Scientist: The target is the 1,6-anhydro-N-acetylmuramyl-L-alanine amidase AmpD from Gammaproteobacteria.

Target sequence: MKNKFVLKKCEFIQSPNYDDRPKNTVVDTIIIHCISLPEGKYDNDNVNLLFLNNLNRTADPSFESLESLKVSSHILIKRTGEIIQYVPFDKRAWHAGKSEYAERENFNDFSIGIELHGSVSDEFTDNQYSSLKNLIGELKQIFPSIKDSNILGHSEIAPKRKSDPGPNFKWEKIR

Starting minibinder: MRKELKILNDKEFLEFLKKVMPNDSEKTLKSRMKILKKMPGKLLIAFYSEEADYIFYYKDGKFRALIIYH

The two are predicted to dock like this:
Amino acid sequence: MKNKFVLKKCEFIQSPNYDDRPKNTVVDTIIIHCISLPEGKYDNDNVNLLFLNNLNRTADPSFESLESLKVSSHILIKRTGEIIQYVPFDKRAWHAGKSEYAERENFNDFSIGIELHGSVSDEFTDNQYSSLKNLIGELKQIFPSIKDSNILGHSEIAPKRKSDPGPNFKWEKIR
Amino acid sequence: MRKELKILNDKEFLEFLKKVMPNDSEKTLKSRMKILKKMPGKLLIAFYSEEADYIFYYKDGKFRALIIYH
Repeated sequence: MKNKFVLKKCEFIQSPNYDDRPKNTVVDTIIIHCISLPEGKYDNDNVNLLFLNNLNRTADPSFESLESLKVSSHILIKRTGEIIQYVPFDKRAWHAGKSEYAERENFNDFSIGIELHGSVSDEFTDNQYSSLKNLIGELKQIFPSIKDSNILGHSEIAPKRKSDPGPNFKWEKIR
Repeated sequence: MRKELKILNDKEFLEFLKKVMPNDSEKTLKSRMKILKKMPGKLLIAFYSEEADYIFYYKDGKFRALIIYH
């Protein structure tokens, strides 16, 4: 069955950490995140395992704070630029947390969460920027209300709580 | 719409994945197989192509590939 809310030519690994968006919600926002588990380590499946509630919390000391955390994003863009989707775009992923920007709240409700495999301390790859720009173009076709002014970093909607995607993210490469 | 279900052992499934997702490394494909085995009956991985939708899961000690031709 064809579904415009699920990307073609990439893996879809359905996270259980999603639900319905509020009725009549207009998706108009993209939130850029970065993640790596452990931070700065990329040759593993730990992000997939986190979004599947199957991360071994004892595998690394940095995972202890993730206990009982149920989170997801719509998309992960790997260092190679390859994309994994976890949640259909018309469904609510659990990525924003407590959030506020421009007098709006609850950003999970109306946004697409995109994770870049990365760290606030690392540069992102050219392939990641190319894939992200192409993906944003596709999302604007699916959701015409998405404008460049509503493509935000996680730190902008949760400024005291979150720092991602961090100072190395080059906003000019996706605008 | 035509459907086909393949029931595959580990070796057969890896070779099938290589044909469906030829740009993924063998290490990546084996990692997906490991995740599917850890979550039998609970996890589906899909790949949506121009010609078919592929749905992968693990059940009763074997991998399954459901192919839905367009």

Every structure and outcome here is a computed prediction, with nothing measured in a lab.

The first round mutates the binder with E50D. What happens?

Colleague: Predicted affinity rises, and this variant becomes the parent, the design that further mutations build on. In a binder loop, Glu50 rests against the target's Lys9 and forms a salt bridge with it. The shorter Asp50 keeps the bridge without the packing, and binder Asp53 loses a hydrogen bond to the backbone of target Met1. These contacts don't explain the gain.

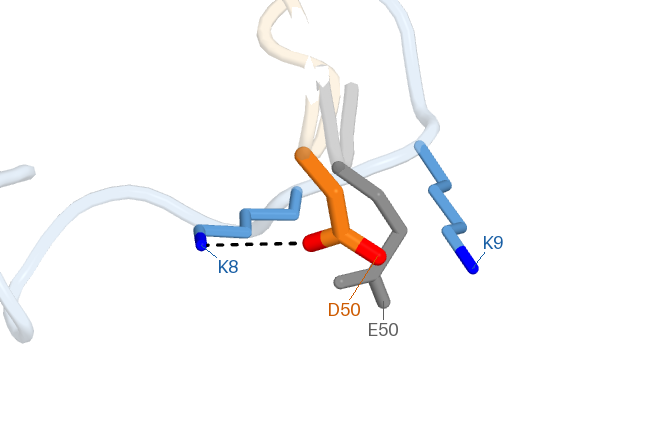
E50D beside target Lys8 and Lys9, with the old side chain gray, the new one orange and target residues blue. Each close-up shows one of several predicted models, with close polar atoms joined by dashes; only those that persist from model to model count as bonds in the text.

Scientist: With Asp50 in place, what about R32Y, I45F and A46M together?

Colleague: A large predicted loss. In the parent, Arg32 on the second helix makes salt bridges with target Glu11 and Asp45. On the binder's second strand, Ile45 touches target Ile13, and Ala46 pairs its backbone with target Phe12. The variant can't be placed reliably, so lost charge pairing and crowding are only possible explanations.

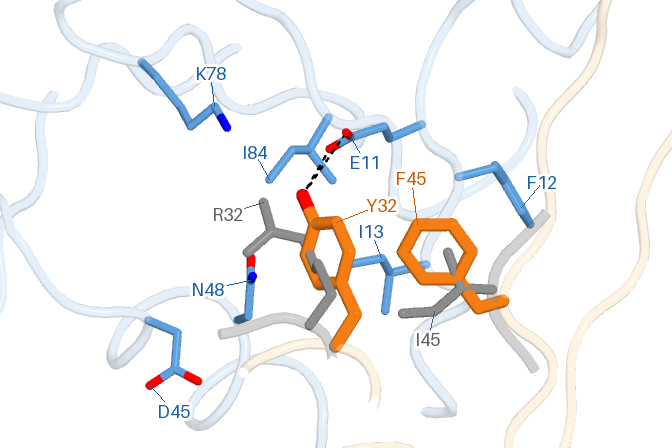
R32Y and I45F, with target residues including Glu11, Ile13 and Asp45.

Scientist: How does M39V fare on its own?

Colleague: Predicted affinity falls. Met39 reaches from a binder loop to target Leu52 and Asn54, whereas valine holds no steady contact. Binder Arg32 also stops touching target Ile13. The short, branched side chain probably can't span the gap that methionine fills.

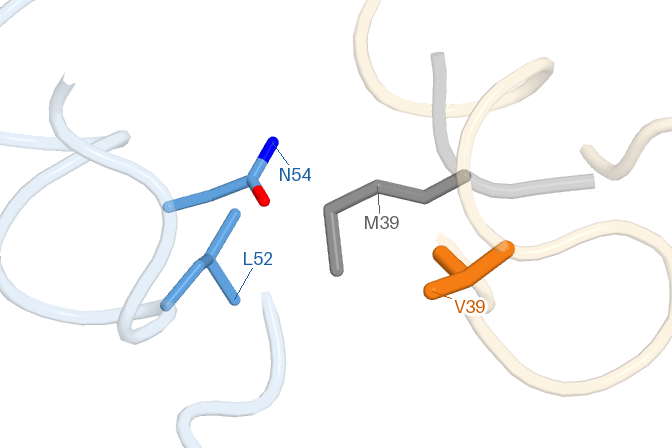
M39V near target Leu52 and Asn54.

Scientist: And the combination of S31H, R32L and M39N?

Colleague: Predicted affinity falls sharply. The mutations replace the binder's Ser31, which hydrogen-bonds to target Asp45, along with the salt-bridging Arg32 and the methionine that meets target Leu52. Leucine can't pair with an acid, which may matter, but there is no trustworthy arrangement from which to read new contacts.

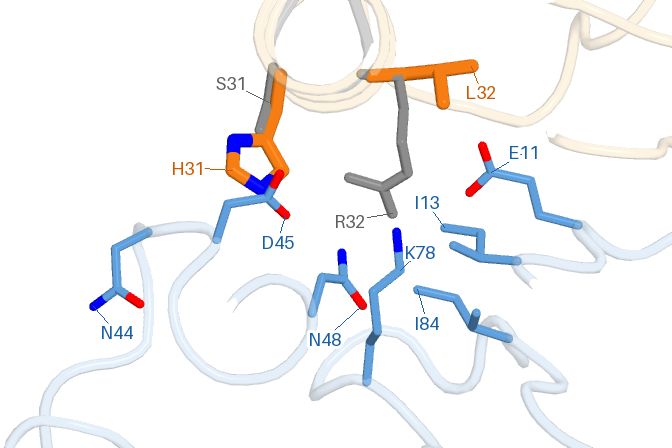
R32L and S31H laid onto the parent's pose, near target Glu11, Ile13 and Asp45.

Scientist: What comes of R32E with I45V?

Colleague: Another large predicted loss, again with an uncertain binding position. Glutamate puts a negative charge where the binder's arginine pairs with target Glu11 and Asp45, and valine shortens the side chain lying against target Ile13. Repulsion is plausible, though this round doesn't separate the two mutations.

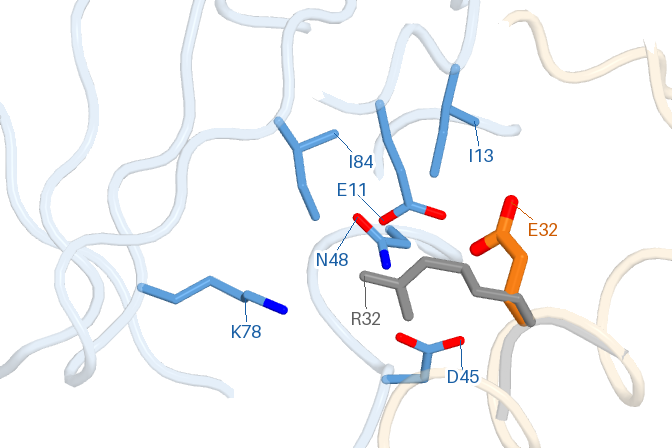
R32E laid onto the parent's pose, near target Glu11, Asp45 and Lys78.

Scientist: What does A46F do?

Colleague: Predicted affinity holds level, so the parent stays. Phe46 keeps the backbone hydrogen bond to target Phe12 and also packs against that residue. Elsewhere, binder Asn23 and Ser25 gain hydrogen bonds to target Glu82 and Asp43, while binder Lys27 loses its salt bridge to target Asp43 and binder Ser31 its bond to target Asp45. The exchanges may cancel out.

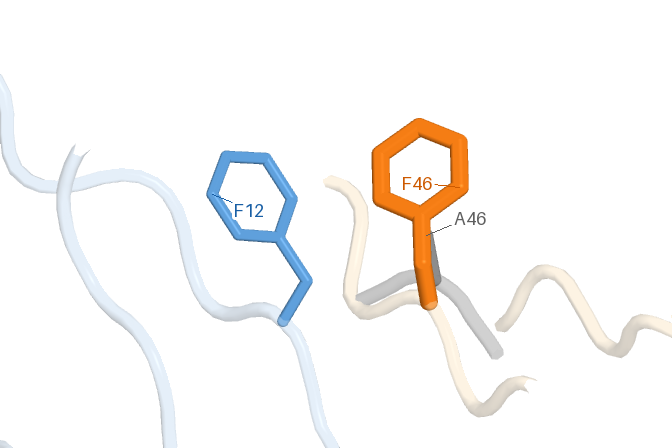
A46F beside target Phe12.

Scientist: Suppose two charges trade places, with D24K and K27D?

Colleague: That brings a large predicted gain and a new parent. Asp24, in a binder loop, sits near the like charges of target Glu11 and Glu82, and Lys24 forms salt bridges with both. Relieving that repulsion probably helps, even as the binder's Asp27, on the second helix, gives up the bridge to target Asp43. Further away, binder Ile35 and Lys38 engage target Asn54, and binder Leu44 gains a backbone hydrogen bond with target Gln14.

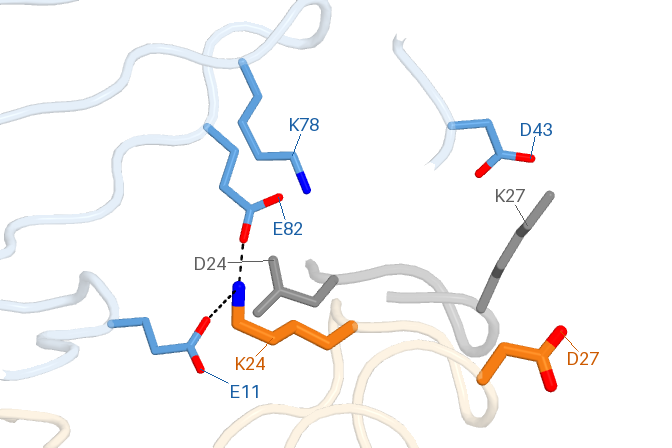
D24K and K27D with target Glu11, Asp43, Lys78 and Glu82.

Scientist: On that parent, how do M39N and A46F do?

Colleague: There is no real change in predicted affinity, and neither is kept. Binder position 39 trades packing against target Leu52 for a hydrogen bond to target Asn54, while Phe46 preserves alanine's contacts with target Phe12. Binder Ile35 and Lys38 lose their hold on that asparagine. Unlike valine, Asn39 may offer something in exchange for the methionine.

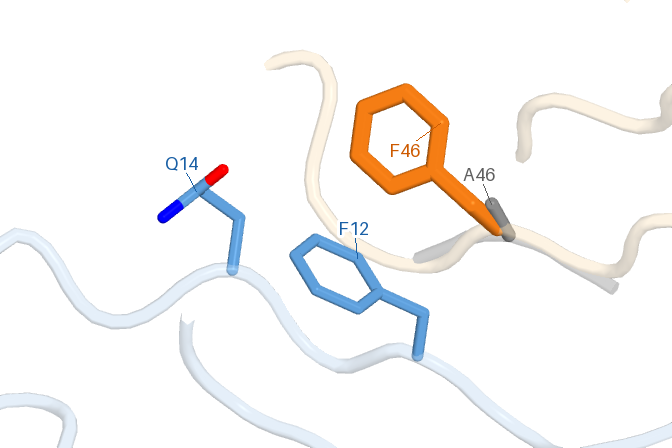
A46F with target Phe12 and Gln14.

Scientist: The next round combines K24Y, K34E and I45L. What is the result?

Colleague: A predicted loss. Tyr24 lies against target Glu11 and hydrogen-bonds to its backbone, but lysine's salt bridges are gone. Leu45 still touches target Glu11 but no longer Ile13, and binder Leu43 parts from target Leu52. Binder position 34 has no stable contact either way. Lost charge pairing or lost hydrophobic packing could each contribute.

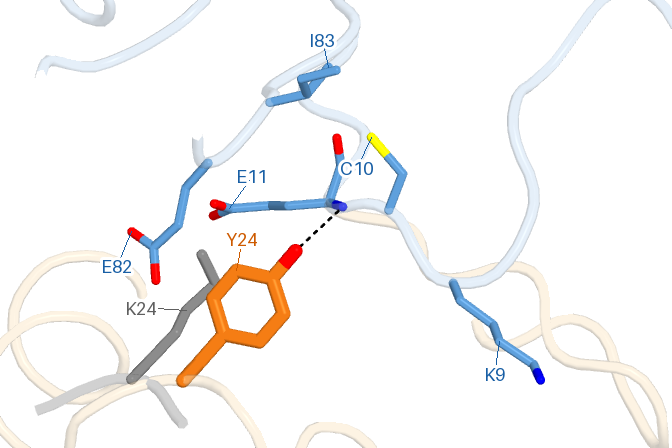
K24Y among target residues including Glu11 and Glu82.

Scientist: What if D27K restores the earlier lysine?

Colleague: Predicted affinity is essentially unchanged, so the binder keeps Asp27. The aspartate has no steady partner and lysine regains the salt bridge to target Asp43, yet that bridge seems to be worth little. This points to D24K as the source of the gain when the charges trade places.

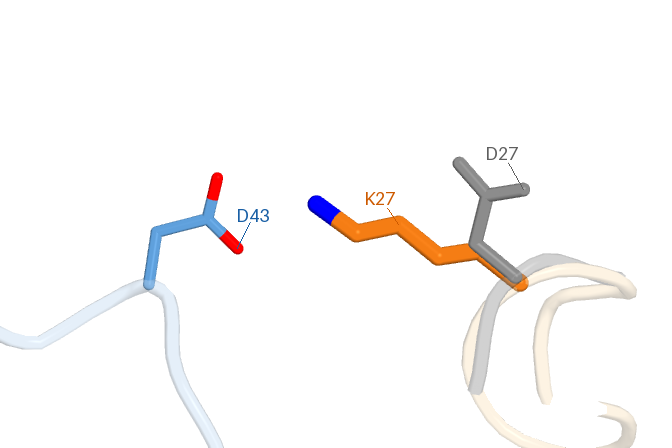
D27K beside target Asp43.

Scientist: How about R32E, F47Y and D50R?

Colleague: Predicted affinity falls a long way. Glu32 loses arginine's salt bridges and sits near the like charge of target Glu11. In this parent, Asp50 pairs with target Lys8 and Lys9, and Arg50 engages neither. Tyr47, on the binder's second strand, retains phenylalanine's packing against target Lys9 and Cys10, so the charge reversals are the likelier causes.

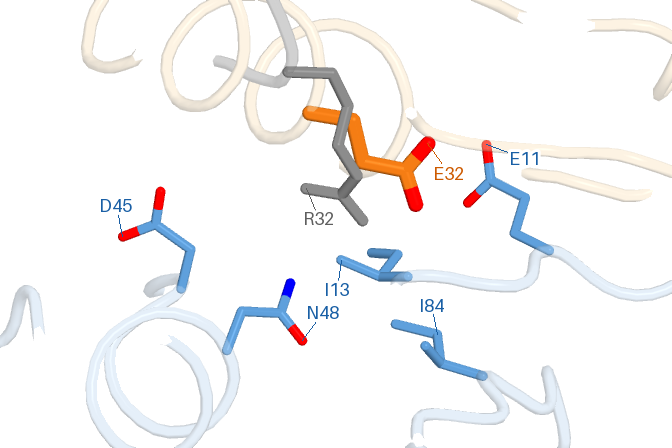
R32E with target residues including Glu11, Ile13 and Asp45.

Scientist: And L44I alone?

Colleague: It gives a predicted loss. Either residue at this binder loop position makes the backbone hydrogen bond with target Gln14. Elsewhere, binder Ile35 and Lys38 lose contact with target Asn54, while binder Met21 picks up target Glu11. Branching closer to the backbone may shift the loop, but the local contacts show no clear cause.

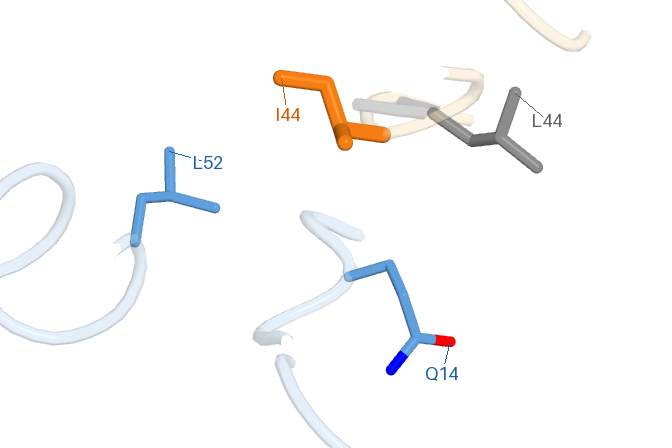
L44I near target Gln14 and Leu52.

Scientist: What happens with K24L, L44I and Y48K together?

Colleague: Predicted affinity rises, and all three pass into the parent. On the binder's second strand, Lys48 keeps tyrosine's backbone bond to target Lys9 and its packing against target Val6 and Lys8, while exchanging target Phe12 for Met1 and Asn3. Lysine's long carbon chain can serve as a packing surface. Ile44 now rests against target Gln14, and binder Ala46 reaches target Met1. Leu24 touches target Glu11 without salt bridges, suggesting that removing the acid there matters more than supplying a base. No single mutation can take the credit, and L44I alone goes the other way.

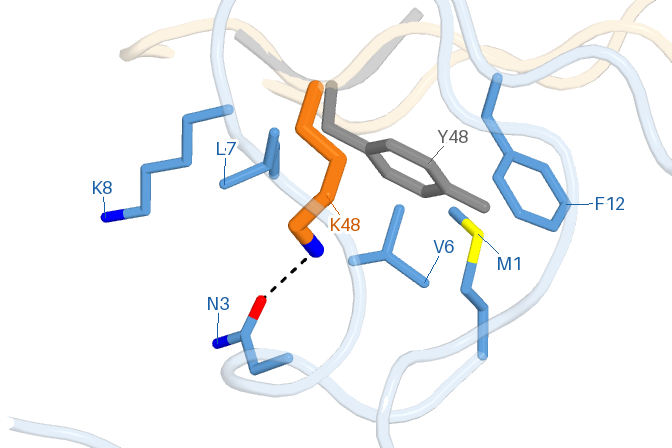
Y48K with target residues including Met1, Asn3, Val6, Lys8 and Phe12.

Scientist: From there, what does I44G do?

Colleague: Predicted affinity falls steeply. Gly44 loses both the packing and the backbone hydrogen bond with target Gln14, and only grazes target Phe12. Glycine has the backbone atoms for that bond, so its flexibility is a likely culprit: a side chain may be needed to hold the loop in position.

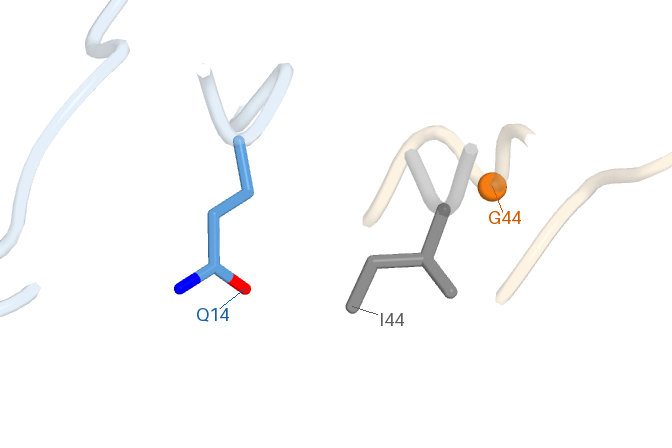
I44G beside target Gln14.

Scientist: And A46V paired with F47R?

Colleague: The predicted loss is large. Val46 keeps its contacts with target Phe12 but loses target Met1. Where Phe47 lies against target Lys9 and Cys10, Arg47 merely brushes them. Replacing an aromatic ring with a positive charge beside a lysine looks unfavorable, although valine may share the blame.

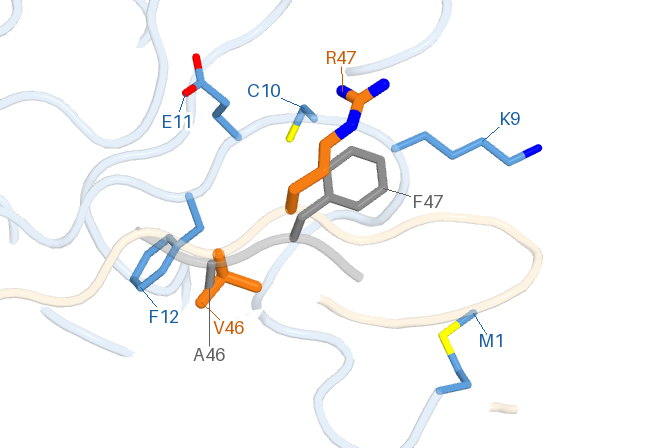
A46V and F47R with target Met1, Lys9, Cys10, Glu11 and Phe12.

Scientist: What about F47Y by itself?

Colleague: Predicted affinity stays about the same, and the parent keeps Phe47. Both rings sit against target Lys9 and Cys10, so the added hydroxyl seems tolerated. That supports suspecting the charge reversals in the earlier round containing F47Y.

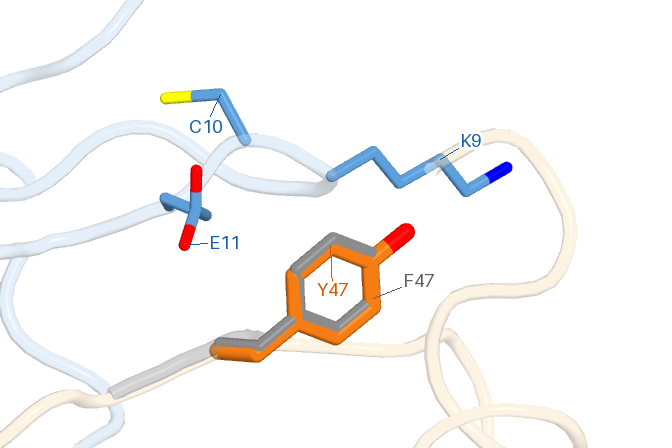
F47Y beside target Lys9, Cys10 and Glu11.

Scientist: How do L43P, F47Y and K48F fare as a set?

Colleague: Predicted affinity falls. In the binder loop, Pro43 loses leucine's contact with target Leu52, and neighboring Ile44 shifts its packing from target Gln14 to Leu52. Tyr47 keeps the parent's contacts, while Phe48 exchanges target Asn3 for Phe12. Since F47Y alone is neutral, the cause probably lies with proline's constraint on the loop, with K48F, or with both.

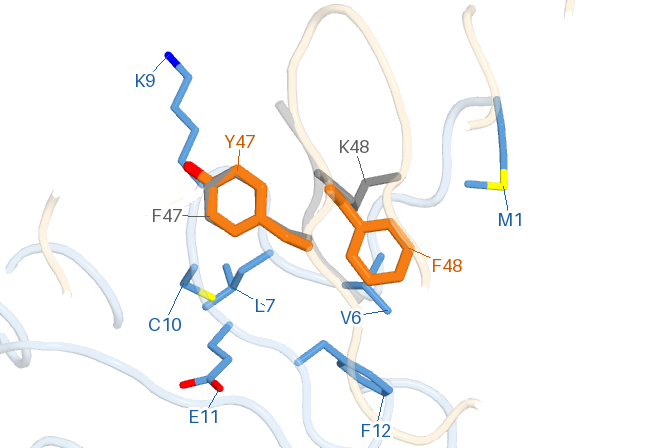
K48F and F47Y with target residues including Met1, Val6, Lys9, Cys10 and Phe12.

Scientist: What is the effect of K38E with I45R?

Colleague: A large predicted loss, with no dependable placement of the binder. The parent's Lys38, on the second helix, only skims target Asn54, whereas its Ile45 nestles against target Ile13. Putting a charge into that hydrophobic contact is the more obvious suspect, but neither mutation is tested alone.

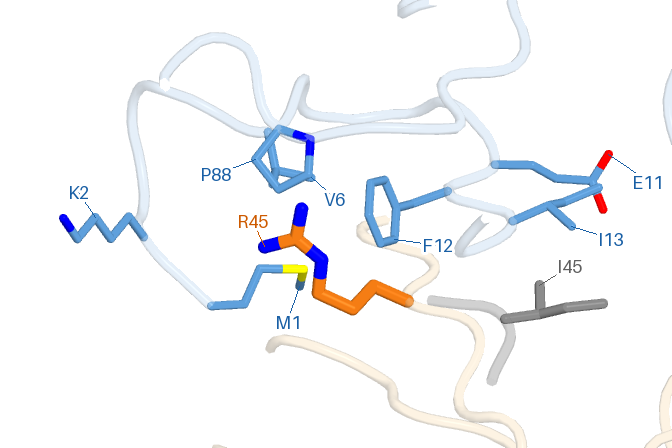
I45R laid onto the parent's pose, near target Glu11, Phe12 and Ile13.

Scientist: Which design comes out best overall?

Colleague: The one from the K24L, L44I and Y48K round. Relative to the start, it carries D24L, K27D, L44I, Y48K and E50D, with a large predicted gain and a confidently modelled interface.

Its sequence: MRKELKILNDKEFLEFLKKVMPNLSEDTLKSRMKILKKMPGKLIIAFKSDEADYIFYYKDGKFRALIIYH

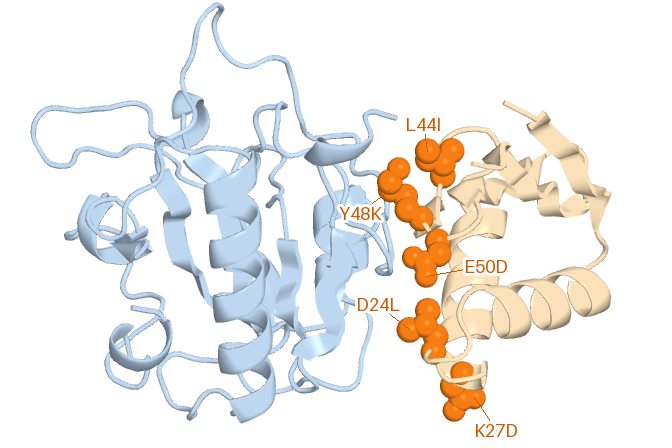
The whole final complex, with the target pale blue, the binder pale orange and side chains that differ from the start as orange spheres.

Scientist: So what does this target want from a binder?

Colleague: The predictions favor a strand and adjoining loop that pair with the target's backbone, with binder positions 44, 46 and 48 bonding to target Gln14, Phe12 and Lys9. Along that stretch of the binder, they favor leucine or isoleucine at 44, depending on context, and an aromatic ring at 47. Position 46 accepts alanine or phenylalanine, and lysine suits 48 in the best combination. Isoleucine looks safest at 45, against target Ile13, though it only ever changes alongside other residues. Binder Met39 and Leu43 cover target Leu52, and asparagine may be an alternative at 39.

Around that core, the predictions favor binder Arg32 between target Glu11 and Asp45, again judging from combined mutations, and binder Asp50 beside target Lys9. Binder position 24 can be lysine or leucine, while the charge at 27 matters little. In the binder, they argue most directly against aspartate at 24, valine at 39 and glycine at 44, and more tentatively against an acid at 32, proline at 43 and arginine at 45, 47 or 50.